# Substitutions in a minibinder against a HEAT repeat protein

The target is a HEAT repeat domain-containing protein from an Anaerolineae bacterium.

Target sequence: MPQATMNKDIHALMIDLDDKDIKVRQRARQTLTAIGPPAVPQLINALYDPRDQIRWQSALILGHIGDGAAAPALVKILEDEALEVRWRAAESLAELECQALVPLLRALIHHPESPWLREGAHHALRILIIKSDLGELIKPILKAFDAIEPTITIPIAAATALQKLNQRDAQNVKY

Starting binder sequence: SEAIDRLRAAQFAALKIFLTFEEIVGGGEEPPLEDAEEIARKIRAVIANPYITPVDRRGFERNLAPVEAEIAKQRAQ

Here is the predicted structure of the unmutated complex.
Amino acid sequence: MPQATMNKDIHALMIDLDDKDIKVRQRARQTLTAIGPPAVPQLINALYDPRDQIRWQSALILGHIGDGAAAPALVKILEDEALEVRWRAAESLAELECQALVPLLRALIHHPESPWLREGAHHALRILIIKSDLGELIKPILKAFDAIEPTITIPIAAATALQKLNQRDAQNVKY
Amino acid sequence: SEAIDRLRAAQFAALKIFLTFEEIVGGGEEPPLEDAEEIARKIRAVIANPYITPVDRRGFERNLAPVEAEIAKQRAQ
């Protein structure tokens, strides 16, 4: 019962993101952020809404909530046709901090030909290196963006970083 | 590719200041008139850029409308 009432409240707030009145839109964003993780599933679904103003606001709110469950979906919309959506997704991935890193690395490995993904991932990683203690993992990737053939060097650097993360986890988890 | 890079930088700058504008107005406050006018100028420059895609132009036109409404409101006071 409280969960069903919560879902109705979230749905109504999602409608308000398209309101003509800026105050209504801003209140909806603040309220969805304050609800937090219970809003994440509906916000992830809204990342695929045909209206770009719903997609970019959903990306913004997901970053503010900070739940890493959104990271894979935010990485996918780094290839959105609307620049505002791509930009908000990149900044929101940076707000997810370490939770964004594996999904970003996988995308850079599997889609080396995507200029929009490279642009958005570059932006997110430049913020992440400042906001986290992951500098040793991120610095080689950022250098790969500046190389002569970034479509080749970036996926190699991303795969190396992912391998280092897996080695860290294996050393820390057991034993 | 320099022209496209300059457009992207201008779009990013305009989006950042527009979000700040929304937070001020959405909170029931008035931004300084000169700040709202600067926001409108930045958005208009982005809209007028020959390299902008139709999708992105429509998005900035949507953002411009409440800024212009706020300017008009303050000038009428």

Every structure and every effect on binding described here is a computational prediction, not a measurement.

Trial 1. Q: Are the binder substitutions V25K, V55I and G59D predicted to harm or help the complex? A: Harm it, badly, so the starting design remains the current lead. In that design, V25 on the binder's first helix rests against target I22. On its third helix, V55 meets target E81 and A82, while G59 grazes target D52. The variant cannot be placed reliably on the target. A charge beside a hydrophobic side chain, or one acid beside another, could be the cause.

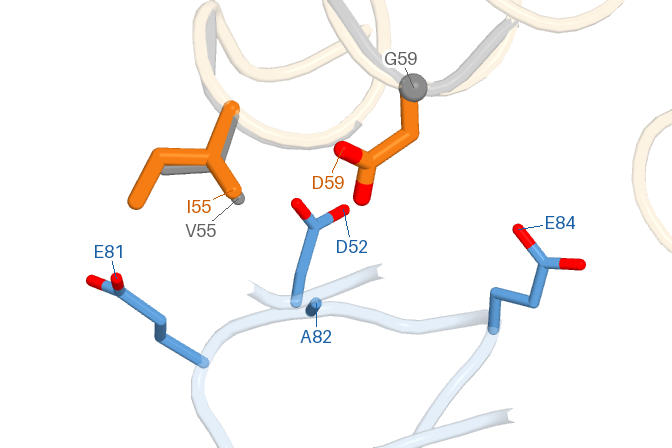
G59D and V55I laid onto the earlier pose near target D52, E81, A82 and E84, with old side chains gray, new ones orange and target residues blue. In every panel, a dashed line is a polar contact in that particular model; the text goes by what most predictions agree on, which may be fewer bonds.

Trial 2. Q: Would the L15M and L19Q variant be expected to bind more weakly than the current lead, or more strongly? A: Probably neither, and it is set aside. On the first helix, M15 keeps leucine's contact with target E84 and also reaches target W87, but loses a backbone hydrogen bond to target R88. Q19 gives up packing against target L60 and forms its own hydrogen bond to that arginine. The gains and losses may cancel.

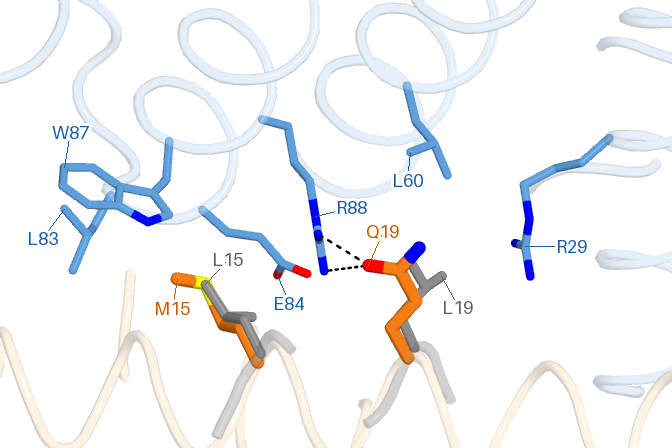
L15M and L19Q with target R29, L60, L83, E84, W87 and R88.

Trial 3. Q: Do F12M, E23R and V55I weaken or strengthen predicted binding? A: Neither; it's steady, and the current lead stays. M12 lies against target W87 as phenylalanine did, and I55 keeps valine's contacts with target E81 and A82. Binder position 23 only brushes target Q26 with either charge. Since V55I is tolerated here, V25K and G59D become the likelier culprits in trial 1.

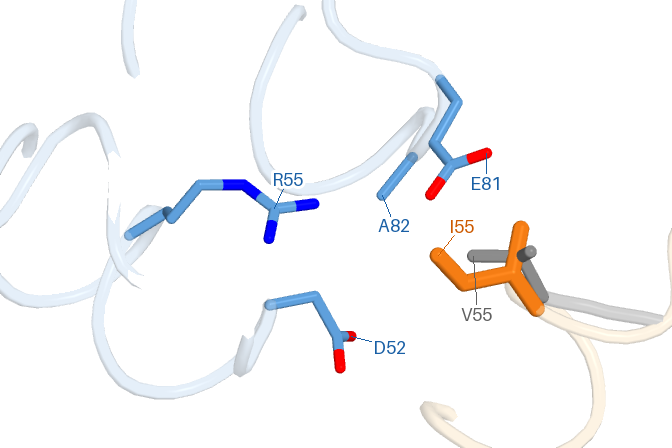
V55I with target D52, R55, E81 and A82.

Trial 4. Q: Do E22D, E23Q and P66D leave the computed affinity intact? A: No, it increases greatly, and this variant becomes the current lead. P66, on the third helix, had no lasting contact, whereas D66 packs against target I22 and forms a salt bridge with target R25. The shorter D22 lets go of that arginine but keeps target I22 and the bridge to target R29. Q23 stays peripheral. Elsewhere, binder R8 leaves target L83, and binder K73 nears the like-charged target K23. Engaging the third helix while removing a helix-straining proline plausibly explains the gain, though no substitution is tested alone.

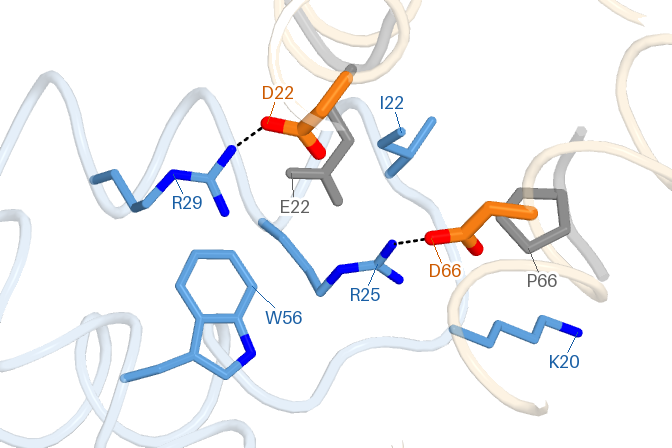
E22D and P66D with target K20, I22, R25, R29 and W56.

Trial 5. Q: Do L15V, V55L and K73N improve predicted binding? A: No, they are roughly neutral and are not kept. V15 retains leucine's packing against target E84 and W87 and adds a backbone hydrogen bond to target R88. L55 covers target E81 and A82 as valine did. N73 removes the positive charge near target K23, and the lack of benefit suggests that this repulsion costs little.

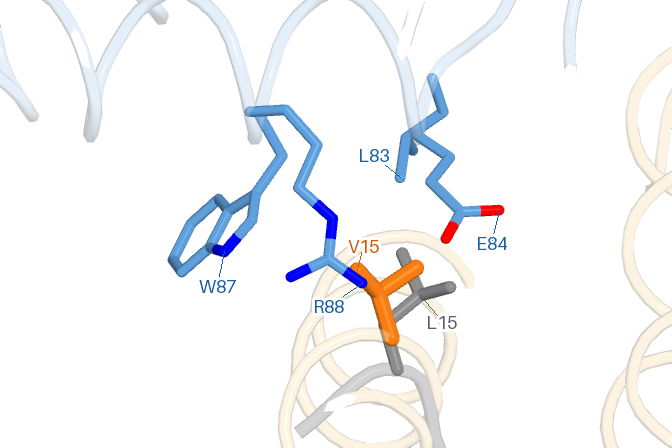
L15V with target L83, E84, W87 and R88.

Trial 6. Q: Are F12T and D56H harmful or helpful to the modelled complex? A: Very harmful, so the current lead stands. F12 spans target L83 and W87, but the smaller threonine reaches only the tryptophan. H56 preserves aspartate's packing and hydrogen bond at target L83, and even adds a bond to the backbone of target E81 and contact with target A82. Lost hydrophobic coverage may matter, but the contacts do not readily explain so large a drop.

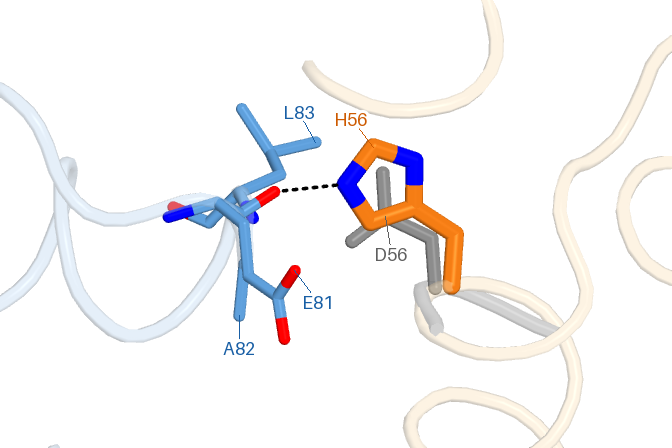
D56H with target E81, A82 and L83.

Trial 7. Q: Would the R62S and D66S variant be expected to bind more weakly than the current lead, or more strongly? A: Much more weakly, and it is dropped. In the current lead, R62 forms a salt bridge with target D52 and a hydrogen bond with target Q53, while D66 engages target I22 and R25. With two serines, no dependable binding arrangement emerges. Short, uncharged side chains presumably leave this stretch of the third helix with too little grip.

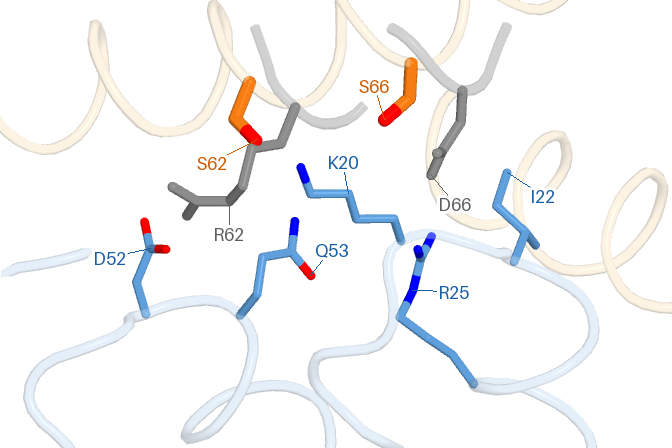
D66S and R62S with target K20, I22, R25, D52 and Q53.

Trial 8. Q: Do G26T, V55W and R62Y weaken or strengthen predicted binding? A: They weaken it sharply, and none is kept. Beforehand, G26 skims target I22, K23 and Q26, V55 sits against the target loop at E81 and A82, and R62 pairs with target D52. The variant's placement is too uncertain to assign new contacts. Tryptophan may be too bulky beside the loop, although the other substitutions could contribute.

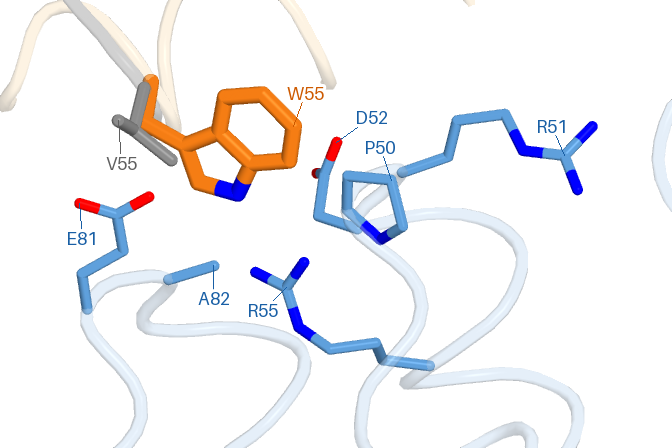
V55W laid onto the earlier pose, with target P50, R51, D52, R55, E81 and A82.

Trial 9. Q: Do F12Y, V25I and D56G leave the computed affinity intact? A: No, it drops steeply, and the current lead is unchanged. Y12 keeps phenylalanine's contacts and adds a hydrogen bond to target E119, and I25 still meets target I22. Binder D22 leaves that isoleucine, while new hydrogen bonds form to target Q26 and Q30. G56 loses both aspartate's packing against target L83 and its bond to that residue's backbone. Since glycine also tends to destabilize helices, it is the leading suspect.

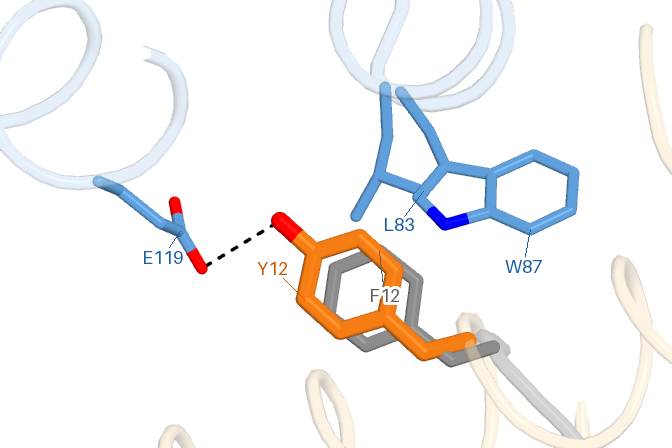
F12Y with target L83, W87 and E119.

Trial 10. Q: Do Q11K, F21Q and V55A improve predicted binding? A: No, they make it far worse and are discarded. All three original residues supply packing: Q11 against target L83, F21 against target I22, and V55 against target E81 and A82. The variant finds no convincing position on the target. Losing hydrophobic surface at two separate patches is a reasonable explanation, but the new lysine cannot be cleared.

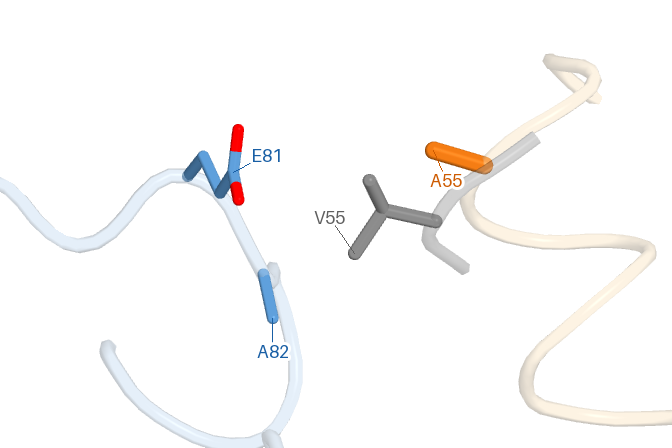
V55A with target E81 and A82.

Trial 11. Q: Are G26L and N63K harmful or helpful to the modelled complex? A: Neither; they are roughly neutral, and the current lead stays. Both positions start with only glancing contacts. L26 now packs against target Q26 and Q30, and K63 forms a salt bridge with target E84, though close to the positive target R88. Binder R8 regains target L83 and binder D22 bonds to target Q26, but binder D22 and V25 both leave target I22. The new contacts seem to come at a matching price.

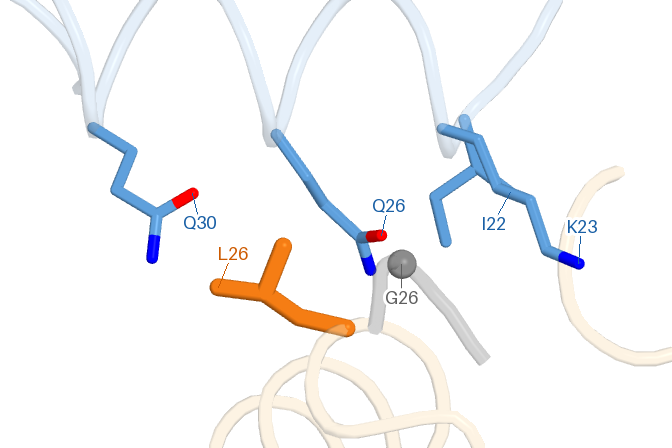
G26L with target I22, K23, Q26 and Q30.

Trial 12. Q: Would the R8M and R62F variant be expected to bind more weakly than the current lead, or more strongly? A: Probably about equally, so it is not adopted. M8 exchanges a salt bridge with target E119 for packing against target L83. F62 gives up the bridge to target D52 and the hydrogen bond to target Q53, and lies against target R25 and Q53. Neither salt bridge appears essential when packing takes its place.

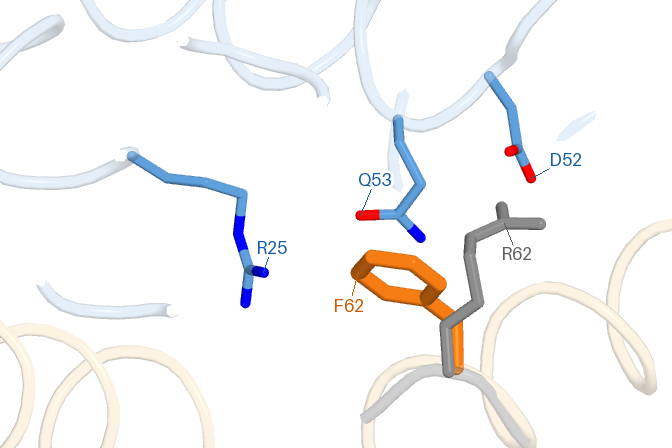
R62F with target R25, D52 and Q53.

Trial 13. Q: Do F12M, L15S and R62K weaken or strengthen predicted binding? A: They weaken it and are left behind. M12 still covers target L83 and W87. K62 keeps the bridge to target D52 but loses the hydrogen bond to target Q53. S15 replaces leucine's packing against target E84 and W87 with a hydrogen bond to the glutamate, and binder L19 moves from target R88 to target W56. With methionine and valine tolerated earlier at binder position 15, the small, polar serine looks the likeliest cause.

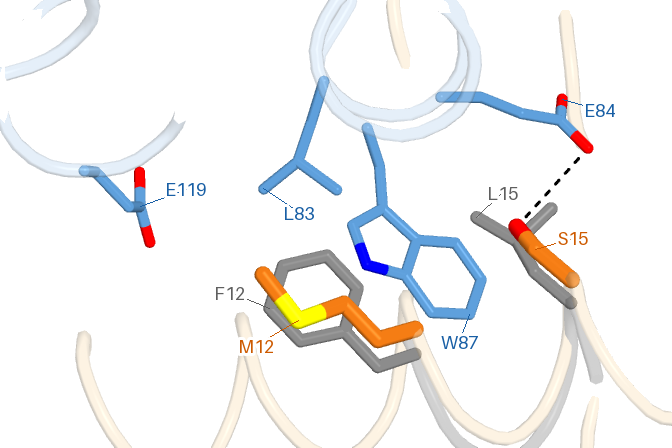
F12M and L15S with target L83, E84, W87 and E119.

Trial 14. Q: Do L19H, G26A and D66L leave the computed affinity intact? A: No, it falls a long way, and the current lead holds. The binder shifts on the target. H19 trades packing against target R88 for a hydrogen bond to target E91, and A26 makes no consistent contact. L66 loses the bridge to target R25 and scarcely reaches target I22. Binder D22 and V25 also leave that isoleucine, and the bridge to target R29 breaks. A new bond from binder N63 to target E84 apparently cannot compensate. As in trial 7, losing D66 is a plausible cause.

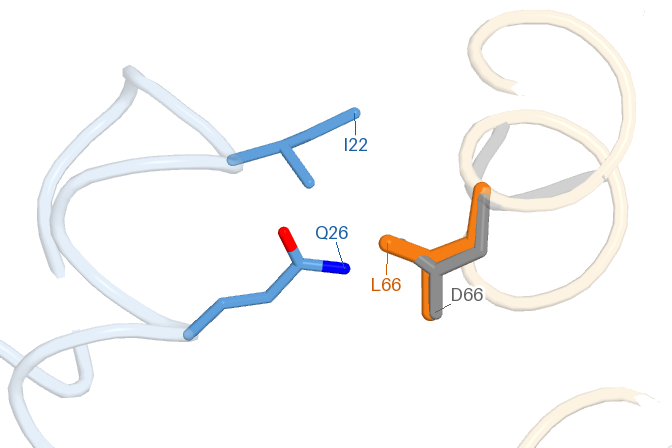
D66L with target I22 and Q26, the old binder laid onto the new pose.

Trial 15. Q: Do L19E and G27N improve predicted binding? A: No, it stays about the same, and neither is carried forward. E19 turns leucine's packing against target R88 into a salt bridge. N27 forms hydrogen bonds with target Q26 and Q30, where glycine hardly made contact, while binder D66 slips off target I22. Polar groups must shed water to pair up, which may explain why the added bonds bring no net gain.

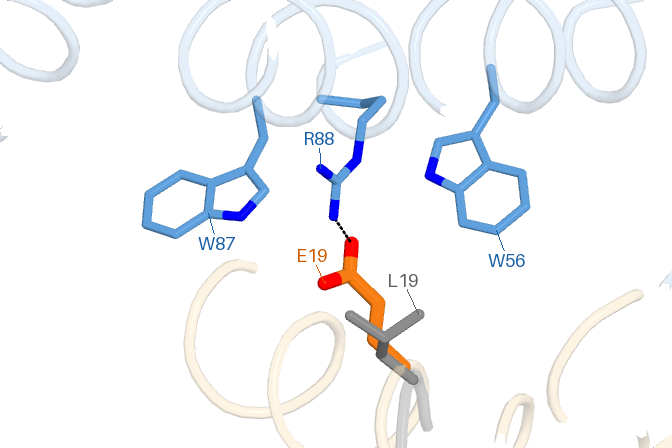
L19E with target W56, W87 and R88.

Trial 16. Q: Are G27A and N63H harmful or helpful to the modelled complex? A: Helpful, and this variant becomes the current lead. N63 only grazed target E84, but H63 hydrogen-bonds to it and packs against both it and target W56. A flat, polar ring seems well suited to a site that joins a tryptophan and an acid. A27, like glycine, just brushes target Q26. The contacts point to histidine, though alanine may contribute by steadying the first helix.

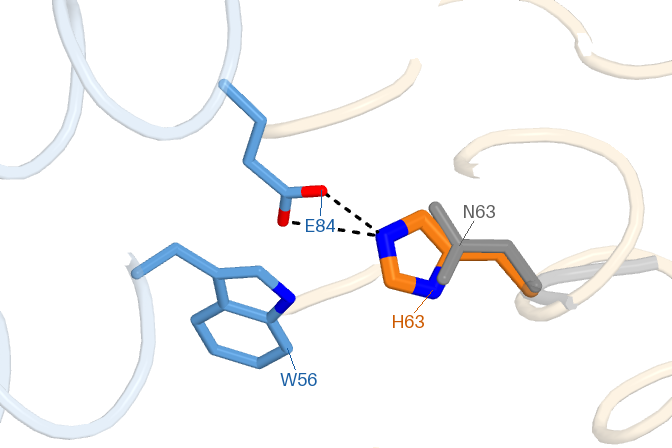
N63H with target W56 and E84.

Trial 17. Q: Would the Q11K, L19I and D56L variant be expected to bind more weakly than the current lead, or more strongly? A: Far more weakly, and it is rejected. In the current lead, Q11 and D56 both touch target L83, and L19 rests against target R88. The variant yields no trustworthy complex. Leucine's side chain cannot reproduce aspartate's hydrogen bond to the target backbone, which may be the problem, although Q11K also features in the loss in trial 10.

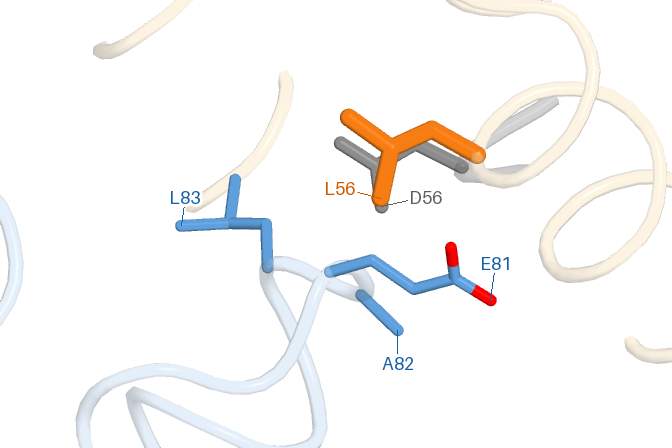
D56L with target E81, A82 and L83.

Trial 18. Q: Do V25L and H63V weaken or strengthen predicted binding? A: They weaken it greatly, so the current lead stays. V63 loses histidine's hydrogen bond to target E84 and its packing against target W56 and E84. L25 only skims target I22, where valine packed, and binder D22 leaves that residue too. Hydrogen bonds appear to target Q26 and Q30, as in trial 9, but seemingly cannot make up for loosening two patches at once.

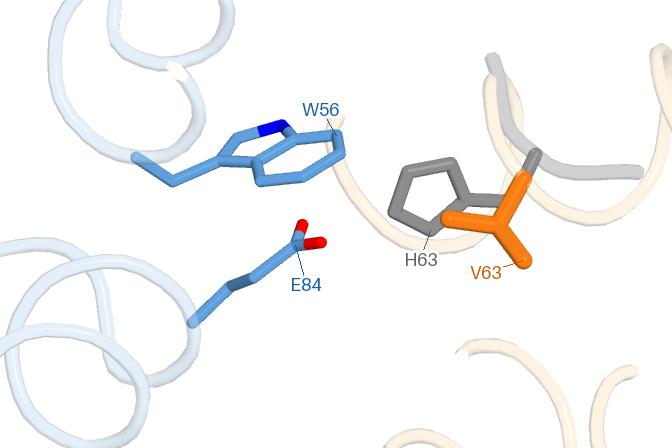
H63V with target W56 and E84.

The best design overall comes from trial 16. It carries E22D, E23Q, G27A, N63H and P66D, and is predicted to bind far better than the starting design, with a confidently modelled interface.

Final binder sequence: SEAIDRLRAAQFAALKIFLTFDQIVGAGEEPPLEDAEEIARKIRAVIANPYITPVDRRGFERHLADVEAEIAKQRAQ

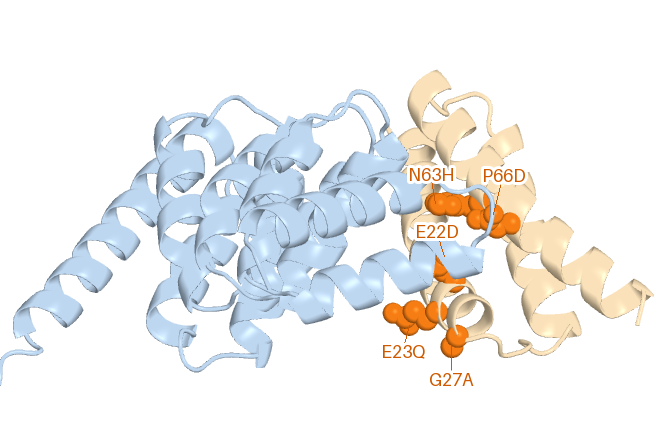
The final complex, with the target pale blue, the binder pale orange and side chains that differ from the start as orange spheres.

The predictions favor a binder that holds two target patches with its first and third helices together. Around target I22, they favor hydrophobic packing from binder F21 and V25, with aspartates at binder positions 22 and 66 pairing with target R29 and R25, respectively. Along target E81 to W87, they favor binder Q11, a large hydrophobic side chain at binder position 12, medium ones at 15 and 55, and an aspartate at 56 bonding to the target backbone. Between the patches, the favored choice at binder position 63 is histidine, which combines packing against target W56 with a hydrogen bond to target E84.

The predictions disfavor replacing binder V25, D56 or D66, putting lysine at 11 or small polar residues at 12 or 15, and making 55 very small or very bulky. These lessons are inferences, since every substitution is tried alongside others. Binder positions 8, 19 and 62 accept some changes in chemistry when another contact replaces the old one. Extra hydrogen bonds to target Q26 and Q30 accompany no predicted gain, so they look like a poor trade for packing against target I22.